The target is a DUF6985 domain-containing protein from Bacillota, or possibly one domain of it. The site is a stretch of strands with adjoining loops and a little helix, where hydrophobic side chains lie among charged ones. Every structure and outcome here is a computed prediction, untested by experiment.

The target sequence: MNKQKIKIWGRSFDLPVMIKEYDNNGATDVQKDACSKMGDGSILWDSSKDGVEKYIIKNGLKENGIKEVDNIFKYVMPKSIYIPQTSKRTVGILCDYKFDKEHGLAIVFENEKYKKVGLEDIII

The starting binder, a 113-residue nanobody: EVQLVESGGGVVQPGGSLRLSCVASRIIFGLNFMAWYRQTPGNQRDWLATIIPSDYKRYADSVKGRFTVSRDNAKNTVYLQMNSLRPEDTALYYCRDLVFNYWGQGTLVTVSS

The predicted pose of the binder on its target:
């Protein structure tokens, strides 16, 4: 399994890349383009921080009386990169998520911009 | 049509081990996102374990350290190795394809003396 080094929220990871294929034709041109354009791009990955922190607060911390995130990695730990077969260049960072171990968390980027965050089913 | 078929269930004494298998009848692209659940009568299915890309694995606290999920893509098979079995592990065990959201029919595990 090929790995991609990324730097996100101040930490470096060497994450496996999973490209979704529906048949034996391999990756589409859009998927290949998503891979080449993502790079090791800390600016791209870091653009997700505010959205992910807001998600964690709304969906996990607010009920426990916590209104801010002091260390995002206490709640969200990047584990792999997923590239679905879609019409747009799409990259997901799949993470462990403290408040839903079953589903995990996906941070979704489209066309090299942060798009959304949610449970992993939003991208698979 | 995708079918998931669990096997390997049976009767085992407390402290024993079983390995469950889940064989997919269709191409393996869904086997990178697979999960195991179990169900007792009158209850919802409980999540046990998930395997995601690159063999990263997540476990429910109730089984962590005792159960191991794995896959063999060449055989279109996902496994659940269950060690140190307890009577409360008695249940119908299901595998689930998270990409296509298919479920197997289940395999029964009974842990009793």
């Amino acid at each position: 399994m090929n790995k991609q080094k990324i730097k996100i929220w101040g930490r470096s990871f060497d994450l496996p890349v999973m490209i979704k294929e529906y048949d034996n034709n391999g990756a589409t041109d859009v998927q290949k383009d998503a891979c080449s354009k993502m790079g090791d791009g800390s600016i791209l990955w870091d653009s997700s921080k505010d959205g992910v922190e807001k998600y964690i607060i709304k969906n996990g911390l607010k009920e426990n009386g916590i209104k801010e995130v002091d260390n995002i990695f206490k709640y969200v730990m990047p584990k792999s990169i997923y590239i679905p077969q879609t019409s747009k260049r799409t990259v997901g960072i799949l993470c462990d998520y403290k408040f839903d171990k079953e589903h995990g968390l996906a941070i979704v980027f489209e066309n090299e911009k942060y798009k959304k965050v949610g449970l992993e089913d939003i991208i698979i | 049509e995708v079918q998931l078929v669990e096997s390997g269930g049976g009767v085992v004494q407390p402290g024993g081990s079983l390995r469950l298998s889940c064989v997919a009848s269709r191409i393996i692209f869904g086997l990178n996102f697979m999960a195991w659940y179990r169900q007792t009568p009158g209850n919802q299915r409980d999540w046990l374990a998930t395997i995601i890309p690159s063999d990263y694995k997540r476990y429910a606290d109730s089984v962590k350290g005792r159960f191991t999920v794995s896959r063999d893509n060449a055989k279109n098979t996902v496994y659940l190795q269950m060690n140190s079995l307890r009577p409360e592990d008695t249940a119908l065990y299901y595998c689930r394809d998270l990409v296509f959201n298919y479920w197997g029919q289940g395999t029964l595990v009974t842990v009793s003396s």

Numbering is sequential along each chain and follows no antibody scheme. At the outset, the binder's CDR1 lays Phe29 against target Glu21, Tyr22 and Asp23, and Phe33 against target Tyr82, Leu94 and Ile124. In CDR2, Pro53, Ser54, Tyr56 and Arg58 meet target Met18, Pro16, Asp96 and Glu120, respectively. Framework residues Tyr37, Trp47 and Asp61 hold the target loop bearing Lys101 and Glu102. Each design is built on the best so far, the parent sequence.

The first design pairs F29Y with R58D, and its predicted binding trails far behind that of the parent sequence. It cannot be placed reliably on the target. Aspartate puts a negative charge where Arg58 forms a salt bridge with target Glu120, so repulsion is plausible, although the added hydroxyl at binder position 29 may also matter.

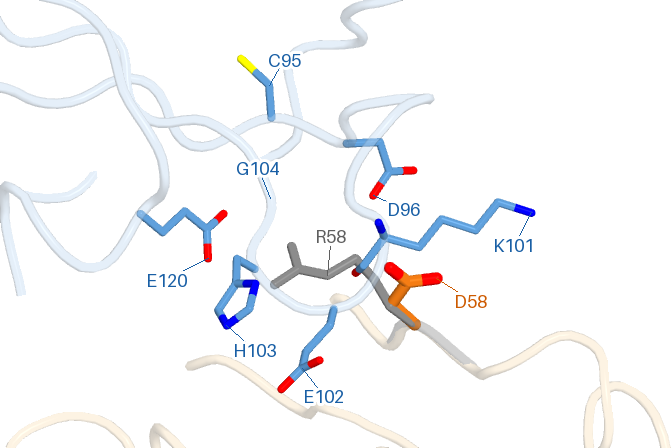
R58D laid onto the parent's pose, with the old side chain gray, the new one orange, and target residues including Asp96 and Glu120 blue. Here and below, any dashes link polar atoms that lie close in one sampled model; the text follows the consensus of the predictions, so the two can differ.

Carrying F29W and Y56L, the binder is predicted to fall well short of the parent sequence. Again no dependable pose emerges. Leucine cannot reproduce the hydrogen bond from Tyr56 to target Asp96, and tryptophan may crowd the target loop around Tyr22, but the two effects cannot be separated.

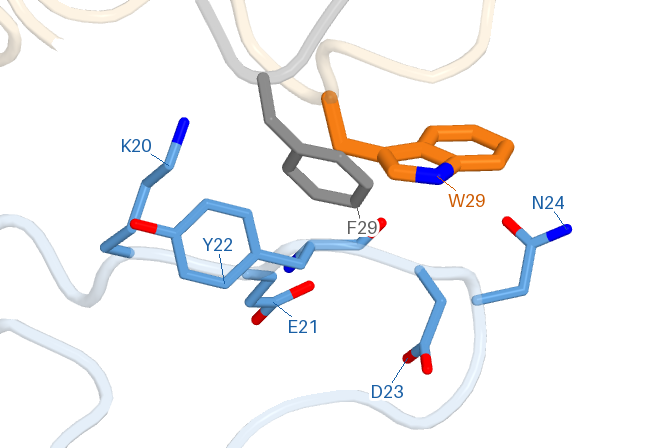
F29W beside the target stretch from Lys20 to Asn24.

Computed affinity after I52L, in CDR2, stands above that of the parent sequence. Isoleucine only grazes target Ser80 and Glu120, whereas leucine rests on target Leu94, and binder Asn32 picks up target Lys20. Moving the branch one carbon outward probably suits this hydrophobic surface. The swap is carried forward.

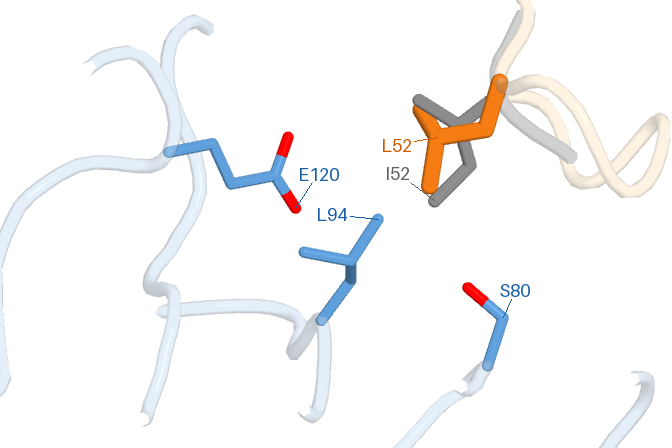
I52L with target Ser80, Leu94 and Glu120.

Together, F29S and P53M appear to improve modelled binding. Phe29 by now only brushes the target, while serine makes a backbone hydrogen bond to target Lys20 and sits against Tyr22. Met53 keeps proline's contacts with target Met18 and Tyr82 and adds Ile19, as a long, flexible side chain can. Binder Ser54 also gains target Met18, although the new Leu52 and Asn32 contacts lapse. Either swap could supply the benefit, and both join the parent sequence.

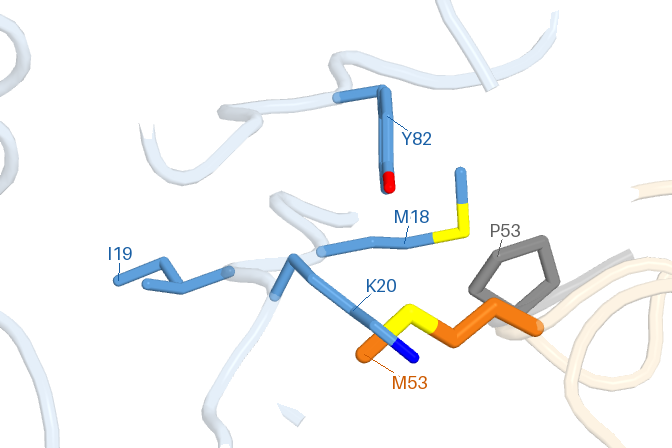
P53M among target Met18, Ile19, Lys20 and Tyr82.

In the complex, combining M53I with S54G is predicted to reduce affinity sharply. Ile53 retains only target Met18, and Gly54 gives up serine's packing against target Pro16 and Met18. Binder Ser29 loses its hydrogen bond, and Arg58 loses one that the parent makes to the backbone of target Cys95. Shortening two neighboring side chains seems to loosen the interface more widely.

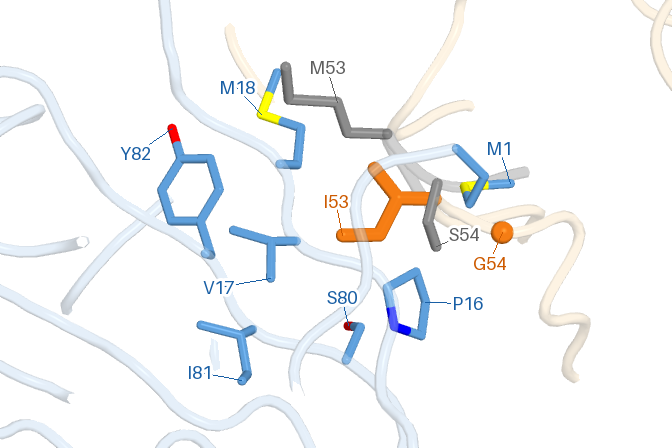
M53I and S54G near target Met1, Pro16, Met18 and Tyr82.

With S54G alone, predicted binding goes down steeply. Glycine merely skims target Met1 and Met18, and binder Phe33 comes off target Leu94. Arg58 trades target Cys95 and Asp96 for backbone hydrogen bonds along Lys101 to His103. Serine's small side chain may both fill space and restrain CDR2, and the new bonds evidently do not compensate.

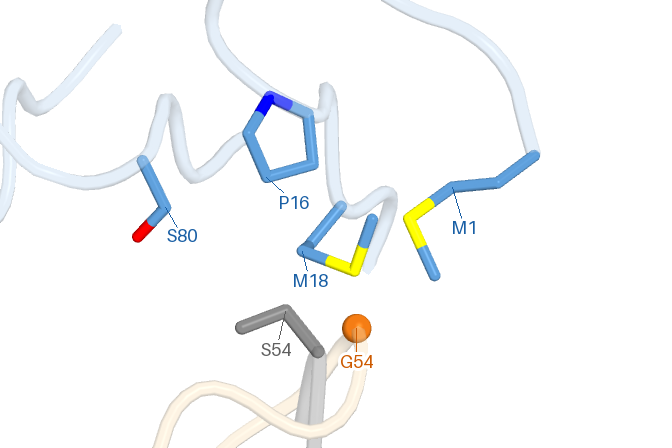
S54G with target Met1, Pro16, Met18 and Ser80.

Modelled binding by the Y59L variant lags far behind that of the parent sequence. Neither side chain at this CDR2 position touches the target consistently, and the only loss is binder Val99 against target Ile124. The contacts do not really explain so large a drop.

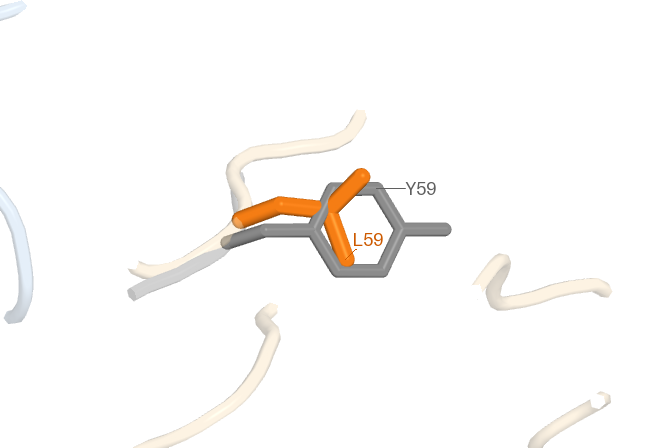
Y59L, with no target residue near enough to draw.

The binder with S29G in CDR1 and L98Y in CDR3 is expected to bind much less well than the parent sequence. Gly29 loses the hydrogen bond to target Lys20 and the contact with Tyr22, perhaps because its backbone is freer. Tyr98, like the leucine it replaces, hardly reaches target Ile124, and it only brushes Glu102. Either swap could be responsible.

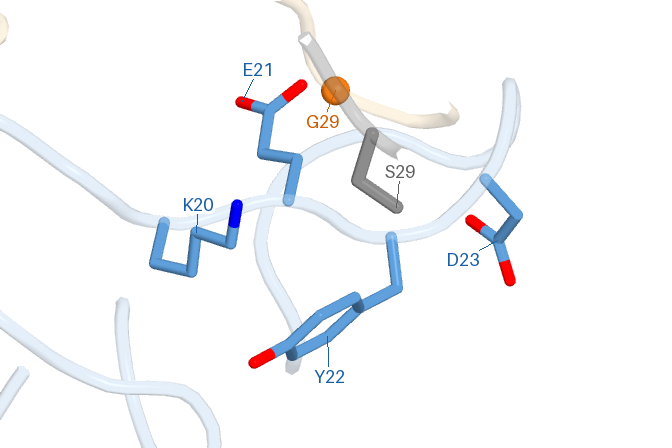
S29G beside target Lys20, Glu21, Tyr22 and Asp23.

Predicted affinity after R58K stands far below that of the parent sequence. Arginine bridges target Asp96 and Glu120 while hydrogen bonding to the Cys95 backbone, and with lysine there is no trustworthy pose. Positive charge alone seems insufficient, presumably because a single amine cannot span the partners that a broad guanidinium group can.

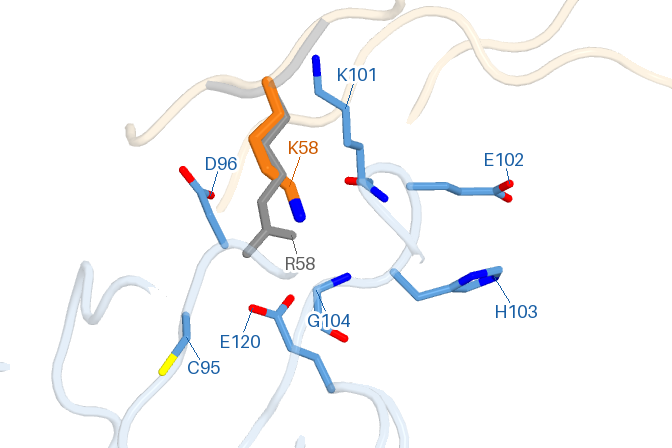
R58K laid onto the parent's pose, near target Cys95, Asp96 and Glu120.

F33L appears to impair computed binding severely. The parent's ring lies across target Tyr82, Leu94 and Ile124, while the leucine variant finds no settled placement. Leucine is hydrophobic too, so I suspect this patch needs the ring's breadth and flatness.

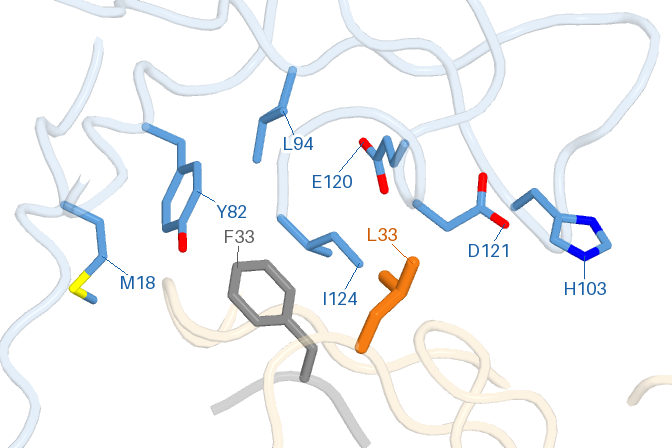
F33L among target Met18, Tyr82, Leu94 and Ile124.

For the modelled complex, N32H with S54A is a strongly affinity-reducing change. His32 in CDR1, like asparagine, scarcely meets target Lys20. Ala54 keeps target Pro16 and Met18 and even adds Met1, but binder Phe33 loses target Leu94 and binder Val99 loses target Ile124. Those more distant losses may outweigh the local gain, whichever swap causes them.

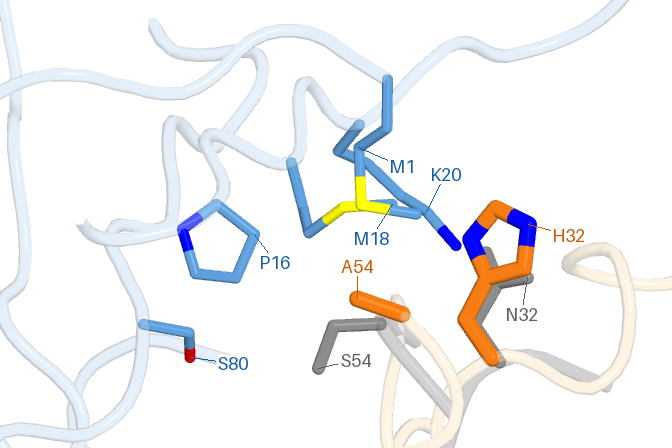
S54A and N32H with target Met1, Pro16, Met18 and Lys20.

With Y56W, expected binding falls a long way. Tryptophan covers more of the target, adding Leu94 and Cys95 to Lys79 and Asp96, but tyrosine's hydrogen bond to Asp96 disappears. Binder Arg58 also leaves target Cys95 and Asp96 for the Lys101 backbone. The polar network seems worth more than the extra packing.

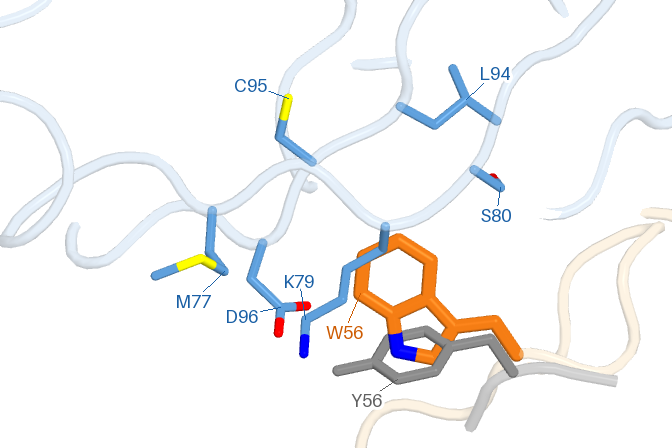
Y56W against target Lys79, Leu94, Cys95 and Asp96.

Predicted binding by the design with M53W and S54V trails the parent sequence badly. The binder shifts, Trp53 exchanges target Ile19 and Tyr82 for Met1, and Val54 makes no lasting contact. Binder Phe33, Tyr56 and Arg58 each lose a contact, though Arg58 finds the backbone of target Lys101 and Glu102. The pair may be too bulky to seat against the strands.

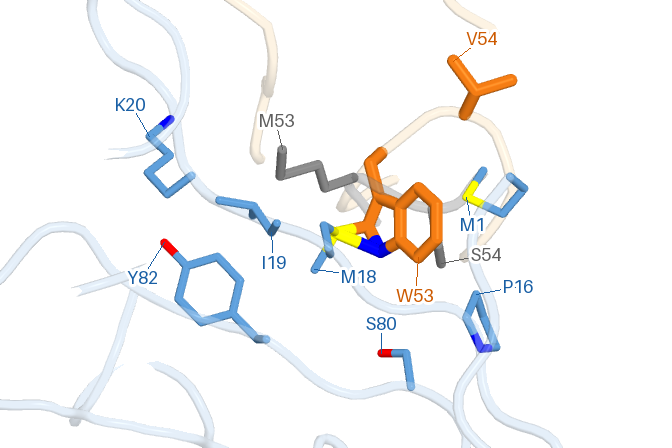
M53W and S54V near target Met1, Pro16, Met18 and Tyr82.

Carrying V99P in CDR3, the binder outperforms the parent sequence in predicted binding. Proline rests on target Ile124 just as valine does, and the gains lie elsewhere: binder Phe33 reaches target Met18, and Ser54 hydrogen bonds to target Ser80. Proline's constrained backbone may help seat the whole binding face. This swap is kept.

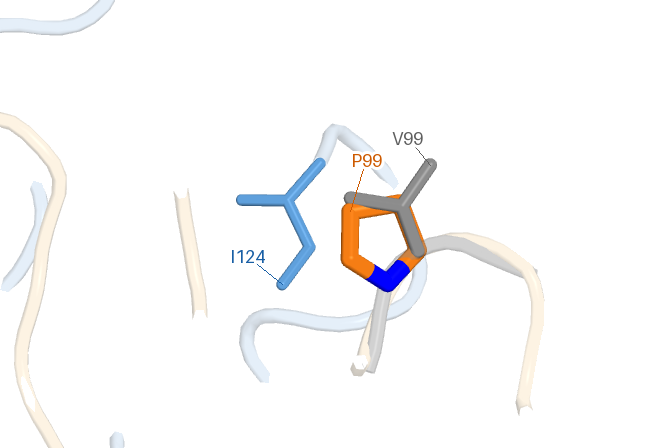
V99P beside target Ile124.

Computed affinity after R58Y stands far below that of the parent sequence. Arginine holds target Asp96 and Glu120 in salt bridges and hydrogen bonds to the Cys95 backbone, whereas the tyrosine variant has no reliable position on the target. An uncharged ring cannot pair with those carboxylates, and since lysine also fares poorly, this position probably needs both arginine's charge and its shape.

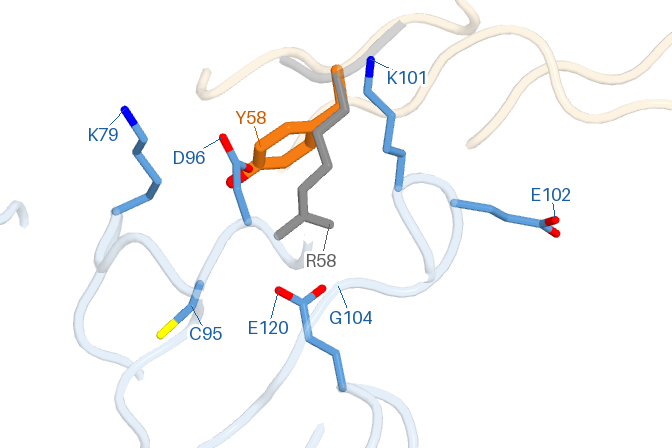
R58Y laid onto the parent's pose, near target Lys79, Cys95, Asp96 and Glu120.

S54G, now on the Pro99 background, appears to impair predicted binding relative to the parent sequence. Glycine forfeits the packing against target Pro16 and Met18 and the hydrogen bond to Ser80. Binder Phe33 loses target Met18, though Met53 gains target Ile19. The penalty is milder than for the earlier S54G design, but serine stays.

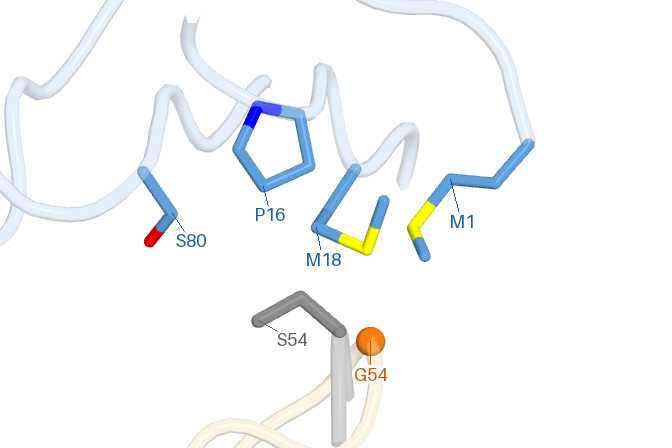
S54G in the Pro99 binder, with target Met1, Pro16, Met18 and Ser80.

The best design carries F29S, I52L, P53M and V99P. Its interface is modelled with confidence, and its predicted binding is far better than that of the starting nanobody.

Its sequence: EVQLVESGGGVVQPGGSLRLSCVASRIISGLNFMAWYRQTPGNQRDWLATILMSDYKRYADSVKGRFTVSRDNAKNTVYLQMNSLRPEDTALYYCRDLPFNYWGQGTLVTVSS

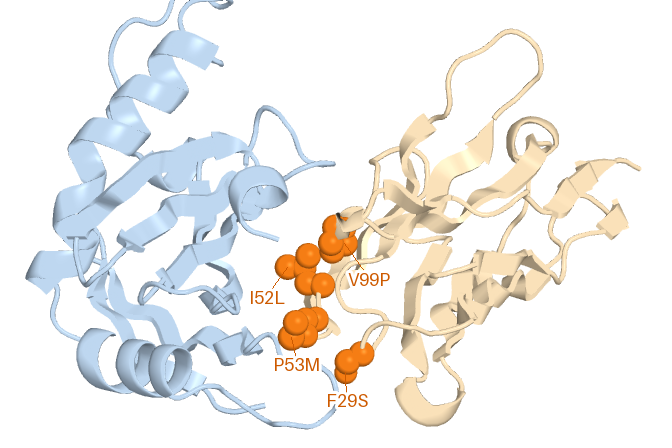
The whole complex, with the target pale blue, the binder pale orange, and the side chains changed from the start as orange spheres.

For this target, the predictions favor hydrophobic packing flanked by precise polar contacts. Binder position 33 wants an aromatic ring over target Met18, Tyr82, Leu94 and Ile124, supported by leucine at binder position 52 and proline at 99. Flexible Met53 and small Ser29 are favored as a pair. On the polar side, the binder does best with Ser54 bonding to target Ser80, Tyr56 to target Asp96, and Arg58 to target Cys95, Asp96 and Glu120. Framework Tyr37, Trp47 and Asp61 still hold target Lys101 and Glu102, though no swap tests them.

The predictions argue against glycine at binder position 54, added bulk at 53 and 54 together, tyrosine at 58, and leucine at 59, even though that last position makes no steady contact. They also disfavor the conservative-looking F33L, Y56W and R58K, which suggests that this site depends on side-chain shape and hydrogen-bonding geometry as well as hydrophobicity and charge.